A nanobody against phosphoribosyl-ATP pyrophosphatase

The target, phosphoribosyl-ATP pyrophosphatase from Cupriavidus metallidurans: MSDNLSQADILARVAATLESRKPENGGDPEKSYVAKLFKKGDDAILKKIGEEATETVMAAKDARAADLADEAVSKVVYEVADLWFHTMVLLARIGRTPEDVVNELARREGLSGLVEKASRKE

The starting nanobody (VHH): EVQLVESGGGLVQPGGSLRLSCAASGRTSSVGLYGWFRQAPGKGRELVASIGRRKSDTYYPDSVEGRFTISRDNAKRMVYLQMNSLRAEDTAVYYCAASRAVYYTETMDYWGQGTQVTVSS

Predicted complex (target, then binder):
Amino acid sequence: MSDNLSQADILARVAATLESRKPENGGDPEKSYVAKLFKKGDDAILKKIGEEATETVMAAKDARAADLADEAVSKVVYEVADLWFHTMVLLARIGRTPEDVVNELARREGLSGLVEKASRKE
Amino acid sequence: EVQLVESGGGLVQPGGSLRLSCAASGRTSSVGLYGWFRQAPGKGRELVASIGRRKSDTYYPDSVEGRFTISRDNAKRMVYLQMNSLRAEDTAVYYCAASRAVYYTETMDYWGQGTQVTVSS
């Protein structure tokens, strides 16, 4: 039977992998791109986020110029995924996870008030 | 399945340059990442460069940064390692490797047989 991963499981898996690449958890900057980003610190991570945001903008403009041809749209998804990945590196750096971002989005949809009320009930 | 064949190794003097080539064949569209690794006698295999699907998505450890450059030619299905300012400690067997993963160099799915680089006066 093949393994099935939910979309939430995939984000959690990425977050766990990033955590394992921190130098304090044995991540080796001589073997791992992510570990090197953590060692270089905040400015390196922030620069990568800016670069990937620019790549995303360029891919979107290219896709429009190609009338949303399937290959061009796929590159947009690739660049968005790369942008998300590097923002997840930032989140890990500051002790947060993609779940924290999902919870904030849920709050903006009007859902977190019910969850917060339930979780604070005694 | 992906096959990788290295070439271009040899003997070179300290301070010299050498270019390694890796020919990739088979189901190369599934590859997310190519890498060059090296193994000196009595030591473990170590990453020296990796490149993703975009030519600009390169990574180097500090020990070779500024001296080694990885590149790829998608039309020829070739991956290259340009090695400049070579030192005696760069002496090793160099391996081309490929992975279906995009961000993680610690586990490669496919390996070449290696090519010897010797830096000696």

The site on the target comprised an acidic cluster on the helices (E52, E55, E79, D82), nonpolar surface around Y78 and F85, and a loop from P29 to S32 leading into Y33 and K36. The nanobody met it with CDR2, CDR3 and the framework just after CDR2. Numbering runs sequentially along each chain and follows no antibody scheme. All structures here were modeled, and the effects on binding are estimates that have not been tested experimentally.

1. The first design combined D57T and Y103F, which on this prediction would make binding weaker. Binder D57 had sat close to the like charges of target E52 and D82, while binder Y103 hydrogen-bonded to D82 and lay against F85. Losing the hydroxyl may have cost more than removing the charge gained, but the new complex was too uncertain to show it.

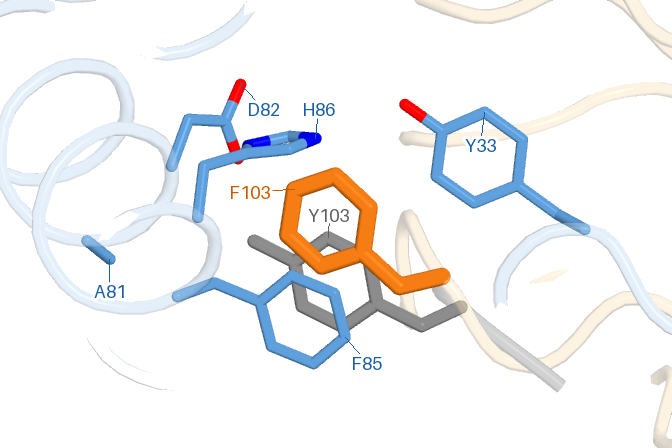
Y103F near target Y33, D82, F85 and H86, with the old side chain gray, the new one orange and target residues blue. In every panel, a dashed line is a polar contact in that particular model; the text goes by what most predictions agree on, which may be fewer bonds.

2. The computed verdict on Y103W with E106W, again made from the start, was greatly reduced binding. Binder E106 had formed a salt bridge with target R21 and a hydrogen bond with S32. Tryptophan could supply neither that charge nor the hydroxyl of Y103, and no reliable binding mode emerged.

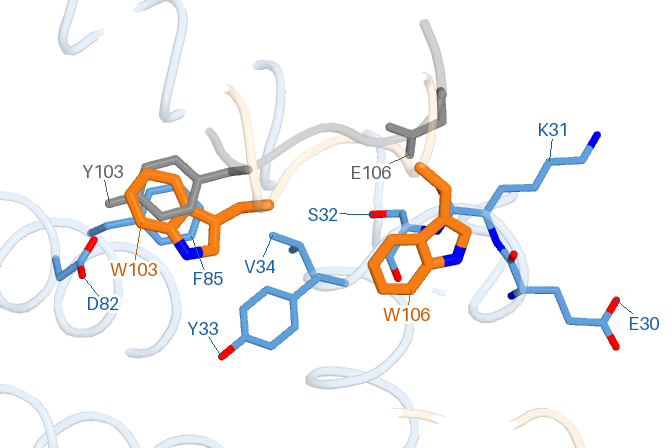
Y103W and E106W with target S32, Y33, D82 and F85.

3. With R54Y and Y103A, the nanobody was predicted to bind far more loosely. In CDR2, R54 had formed salt bridges with target E52, E55, E79 and D82. This design, which could not be placed with confidence, gave up both that positive charge and the CDR3 ring against target F85, so either loss could have been responsible.

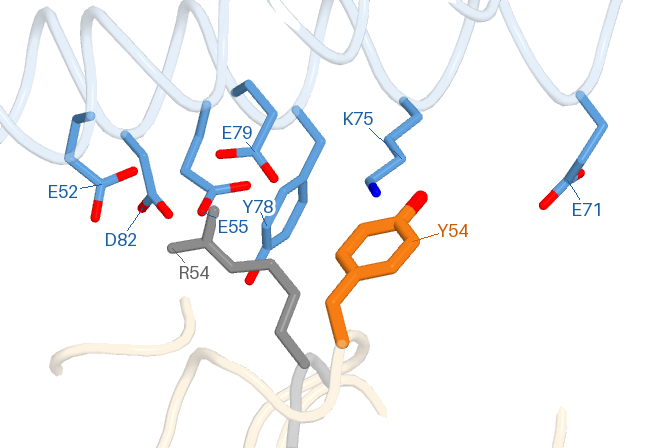
R54Y among target E52, E55, Y78, E79 and D82.

4. R54L with Y59R would, on this prediction, make binding much weaker. Binder Y59 had rested against target S32, Y33 and K36 and hydrogen-bonded to the backbone of P29. The new geometry was unresolved, but leucine could not pair with the acidic cluster, and arginine may have been a poor neighbor for target K36.

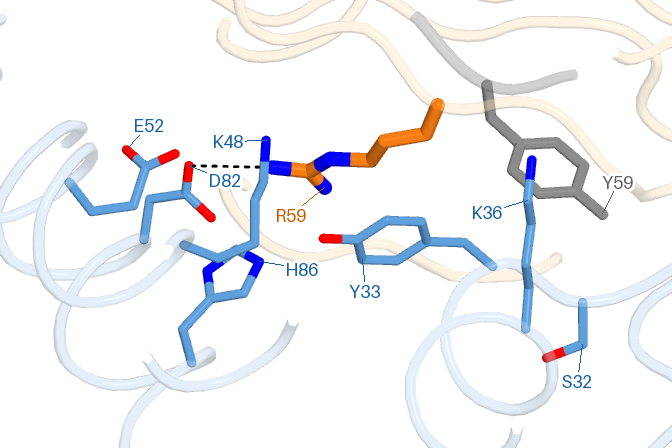
Y59R with target S32, Y33, K36, K48 and E52.

5. For R54M with Y103W, the modeled verdict was sharply reduced binding. Methionine kept much of arginine's reach without its charge, and tryptophan put a larger ring where tyrosine had bonded to target D82. Size and nonpolar surface seemed poor replacements for those polar contacts, though there was no trustworthy structure to check.

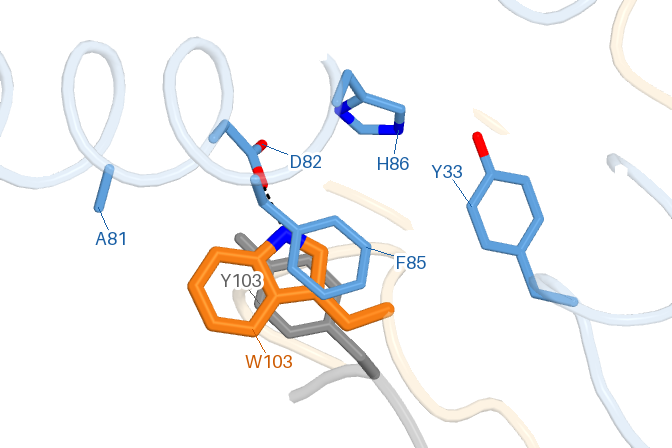
Y103W beside target Y33, D82, F85 and H86.

6. Carrying R53K and Y104S, the binder was expected to hold the target far more loosely. Binder R53 had leaned on target Y78, and binder Y104 had covered target T17 and F85. Shrinking that ring to serine was the more drastic chemical change, but with paired substitutions and no dependable model I could not assign the blame.

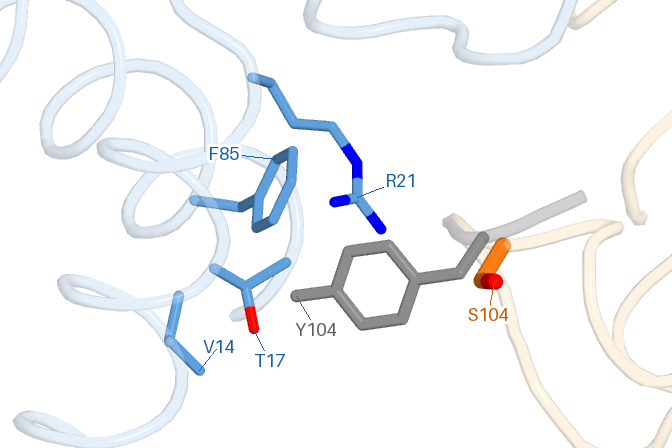
Y104S near target V14, T17, R21 and F85.

7. E106Q alone was predicted to make binding much weaker. Glutamine has nearly the shape of glutamate and can still hydrogen-bond, yet the nanobody no longer found a convincing position. I inferred that the negative charge facing target R21 was an important anchor for CDR3. The starting design remained the running best.

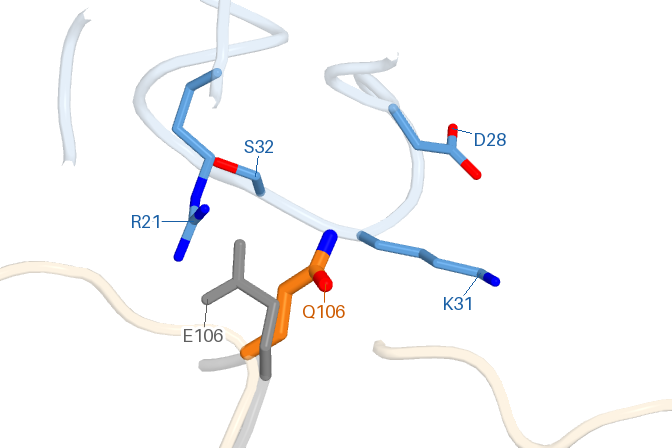
E106Q with target R21, D28, K31 and S32.

8. The computed verdict on R53A with Y59F was improved binding, and the pair became the running best. Binder A53 lost the contact with target Y78, while F59 gave up the bond to target P29 but stayed against S32, Y33 and K36. The rest of CDR2 changed partners: R54 and K55 both settled against target Y78, K55 gained a salt bridge to target E52, and R54 lost its bridges to E52 and E79. A smaller residue at 53 may have allowed this rearrangement, although neither substitution was tested alone.

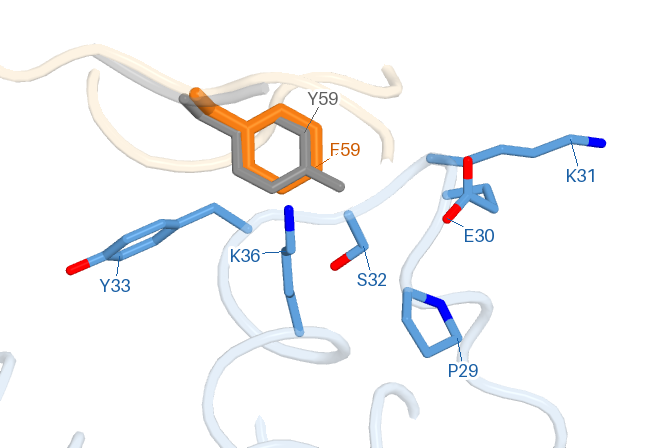
Y59F beside target P29, S32, Y33 and K36.

9. With F59W added to that background, the nanobody was predicted to bind more loosely. The indole still met target Y33 and K36 but lost S32, and framework residues P61 and D62 lost their packing and backbone hydrogen bond to target E30. The larger ring probably nudged the neighboring framework off the target's loop.

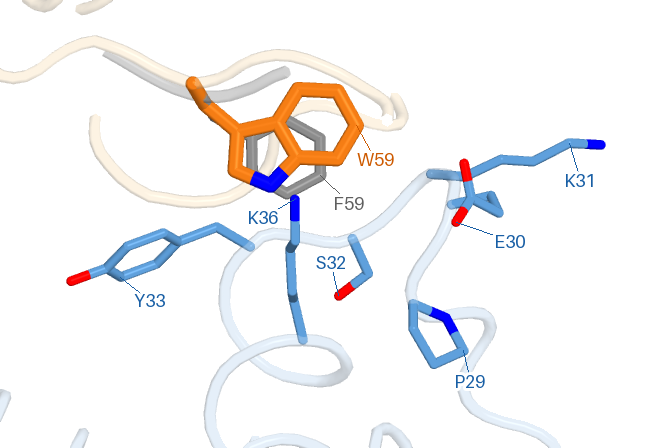
F59W with target E30, S32, Y33 and K36.

10. On this prediction, D57N with T105I would weaken binding. In the running best, binder D57 had a salt bridge to target K48 despite the nearby acids, whereas asparagine made no lasting contact. In CDR3, I105 lay against target K31, S32 and Y33 but lacked threonine's hydrogen bond to the K31 backbone. The added packing apparently did not repay the polar losses.

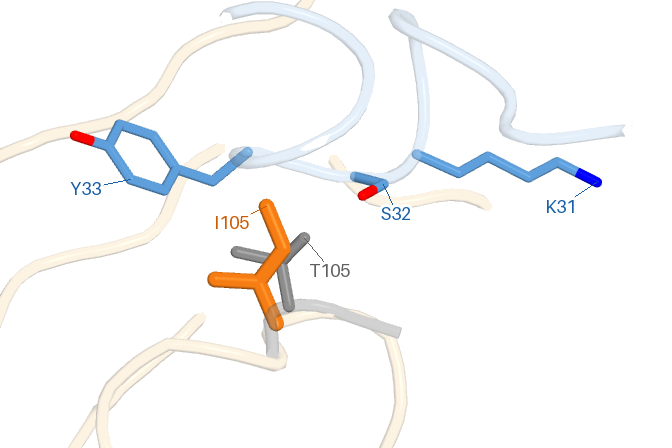
T105I against target K31, S32 and Y33.

11. The modeled verdict on Y103Q with Y104F was greatly reduced binding. These adjacent CDR3 tyrosines had shared target F85, with Y103 also bonded to D82 and Y104 touching T17. One lost its ring and the other its hydroxyl, and the resulting complex was too doubtful to say which mattered more.

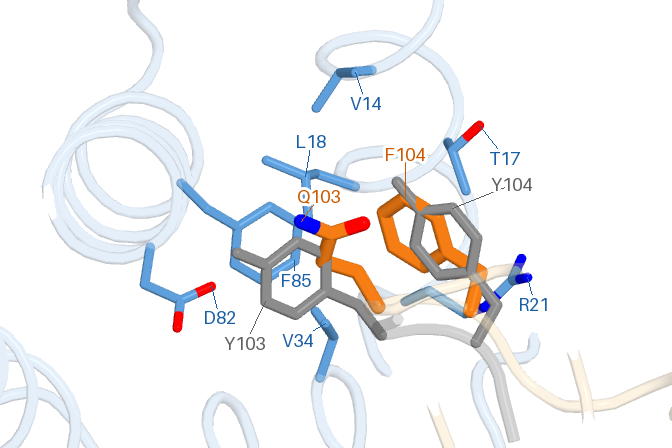
Y103Q and Y104F with target T17, V34, D82 and F85.

12. With the single CDR2 substitution G52L, the nanobody was predicted to bind more tightly, and this became the running best. Glycine had made no stable contact, and leucine only grazed target Y78, so the contacts hardly explained the gain. Leucine may have helped by restricting the loop's flexibility.

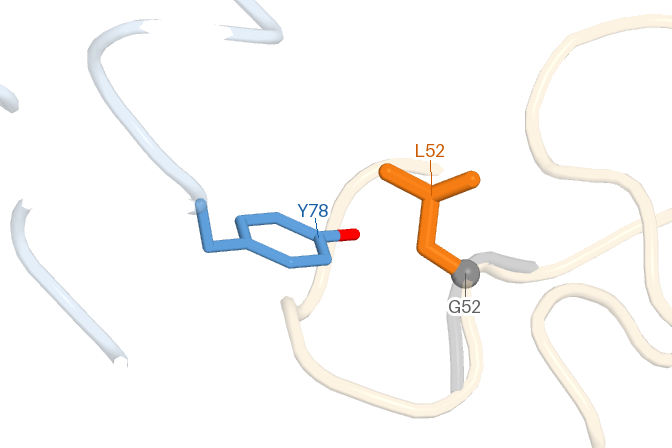
G52L near target Y78.

13. R100K with Y104F was expected to make binding weaker. Neither arginine nor lysine at binder position 100 engaged the target steadily. F104 kept target T17 and F85 and added V14, L18 and V34, but binder T105 lost its hydrogen bonds to the backbone of target K31 and Y33, and E106 came away from K31. A ring drawn into the nonpolar patch may have shifted the rest of CDR3, though an indirect effect of R100K remained possible.

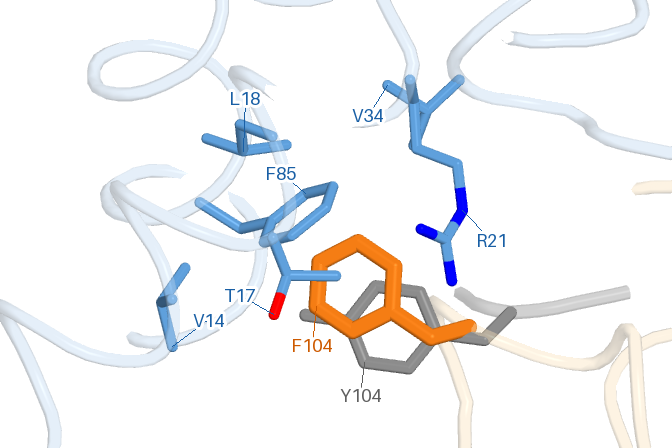
Y104F among target V14, T17, L18, V34 and F85.

14. For R54L alone, the computed verdict was reduced binding. By now binder R54 was simply resting on target Y78, and leucine did the same, so the contacts gave no reason for the loss. Arginine's charge plausibly still helped near so acidic a surface, even without a steady salt bridge.

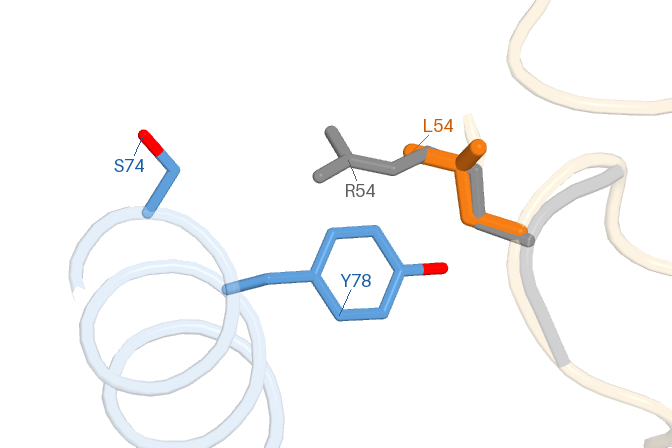
R54L beside target S74 and Y78.

15. With D57E and Y103R, the binder was predicted to hold the target more tightly, and both were carried forward. Binder E57 kept the salt bridge to target K48, still with acids nearby. R103 replaced tyrosine's hydrogen bond with salt bridges to target E52 and D82 and lay along Y33, F85 and H86, although it came close to the like charge of K48. Binder R54 also gained a hydrogen bond to target S74, while binder K55 lost its packing against E79. Arginine seemed well suited to acids bordered by aromatic rings, but its contribution was not separated from that of D57E.

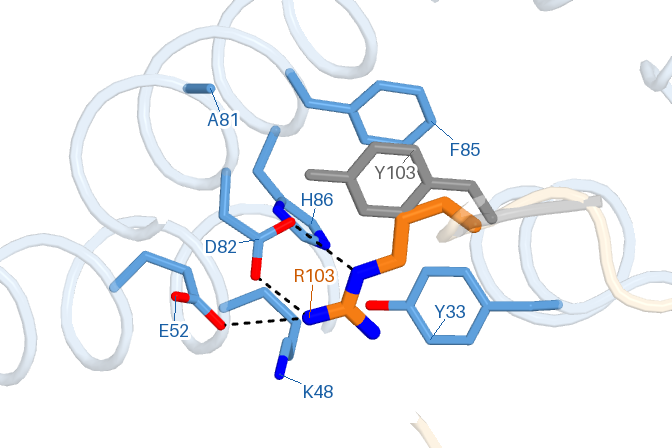
Y103R with target Y33, K48, E52, D82, F85 and H86.

16. On this prediction, E57Y with Y104M would make binding much weaker. The first substitution removed the charge paired with target K48, and the second removed the ring lying on target T17, V34 and F85. Either could have undermined the interface, and no credible arrangement of the complex was found.

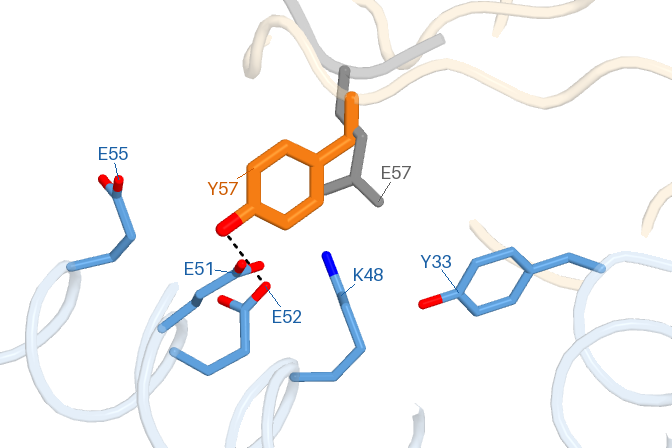
E57Y near target Y33, K48, E51, E52 and E55.

The best overall was design 15, which carried G52L, R53A, D57E, Y59F and Y103R and was predicted to bind far better than the start. Its sequence: EVQLVESGGGLVQPGGSLRLSCAASGRTSSVGLYGWFRQAPGKGRELVASILARKSETFYPDSVEGRFTISRDNAKRMVYLQMNSLRAEDTAVYYCAASRAVRYTETMDYWGQGTQVTVSS

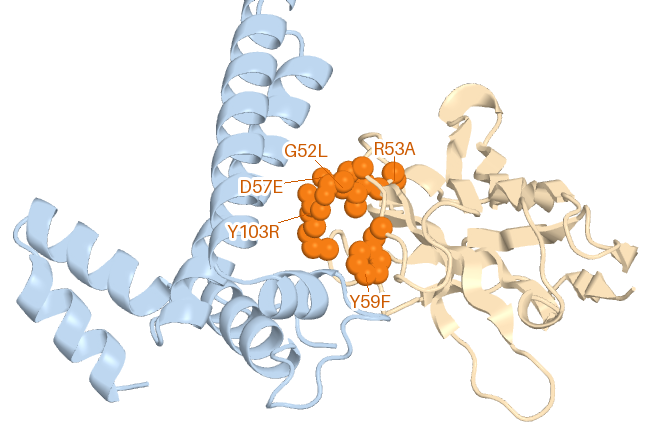
The whole final complex, with the target pale blue, the binder pale orange and the side chains that differ from the start as orange spheres.

The predictions favored long, positively charged side chains facing the target's acidic cluster. In the confidently modeled final complex, binder K55 paired with target E52, E55, E79 and D82, and binder R103 reached E52 and D82 while lying against F85. Binder R54, on target S74 and Y78, did better than leucine. Acidic side chains were favored opposite the target's basic residues, most clearly binder E106 at R21 and, on less direct evidence, E57 at K48.

Around those charges, the models preferred phenylalanine to tryptophan at binder position 59 and leucine to glycine at 52, and they accepted alanine at 53. They retained Y104 on target T17, V34 and F85, T105 bonded to the backbone of target K31 and Y33, and framework residues Y60 to D62 against target E30 and K36. They argued against neutralizing binder position 54 or 106 and, from paired substitutions only, against neutral residues at 57 or replacing Y104. Extra nonpolar contact was also a poor trade in these predictions when it came with the loss of hydrogen bonds to the target's loop.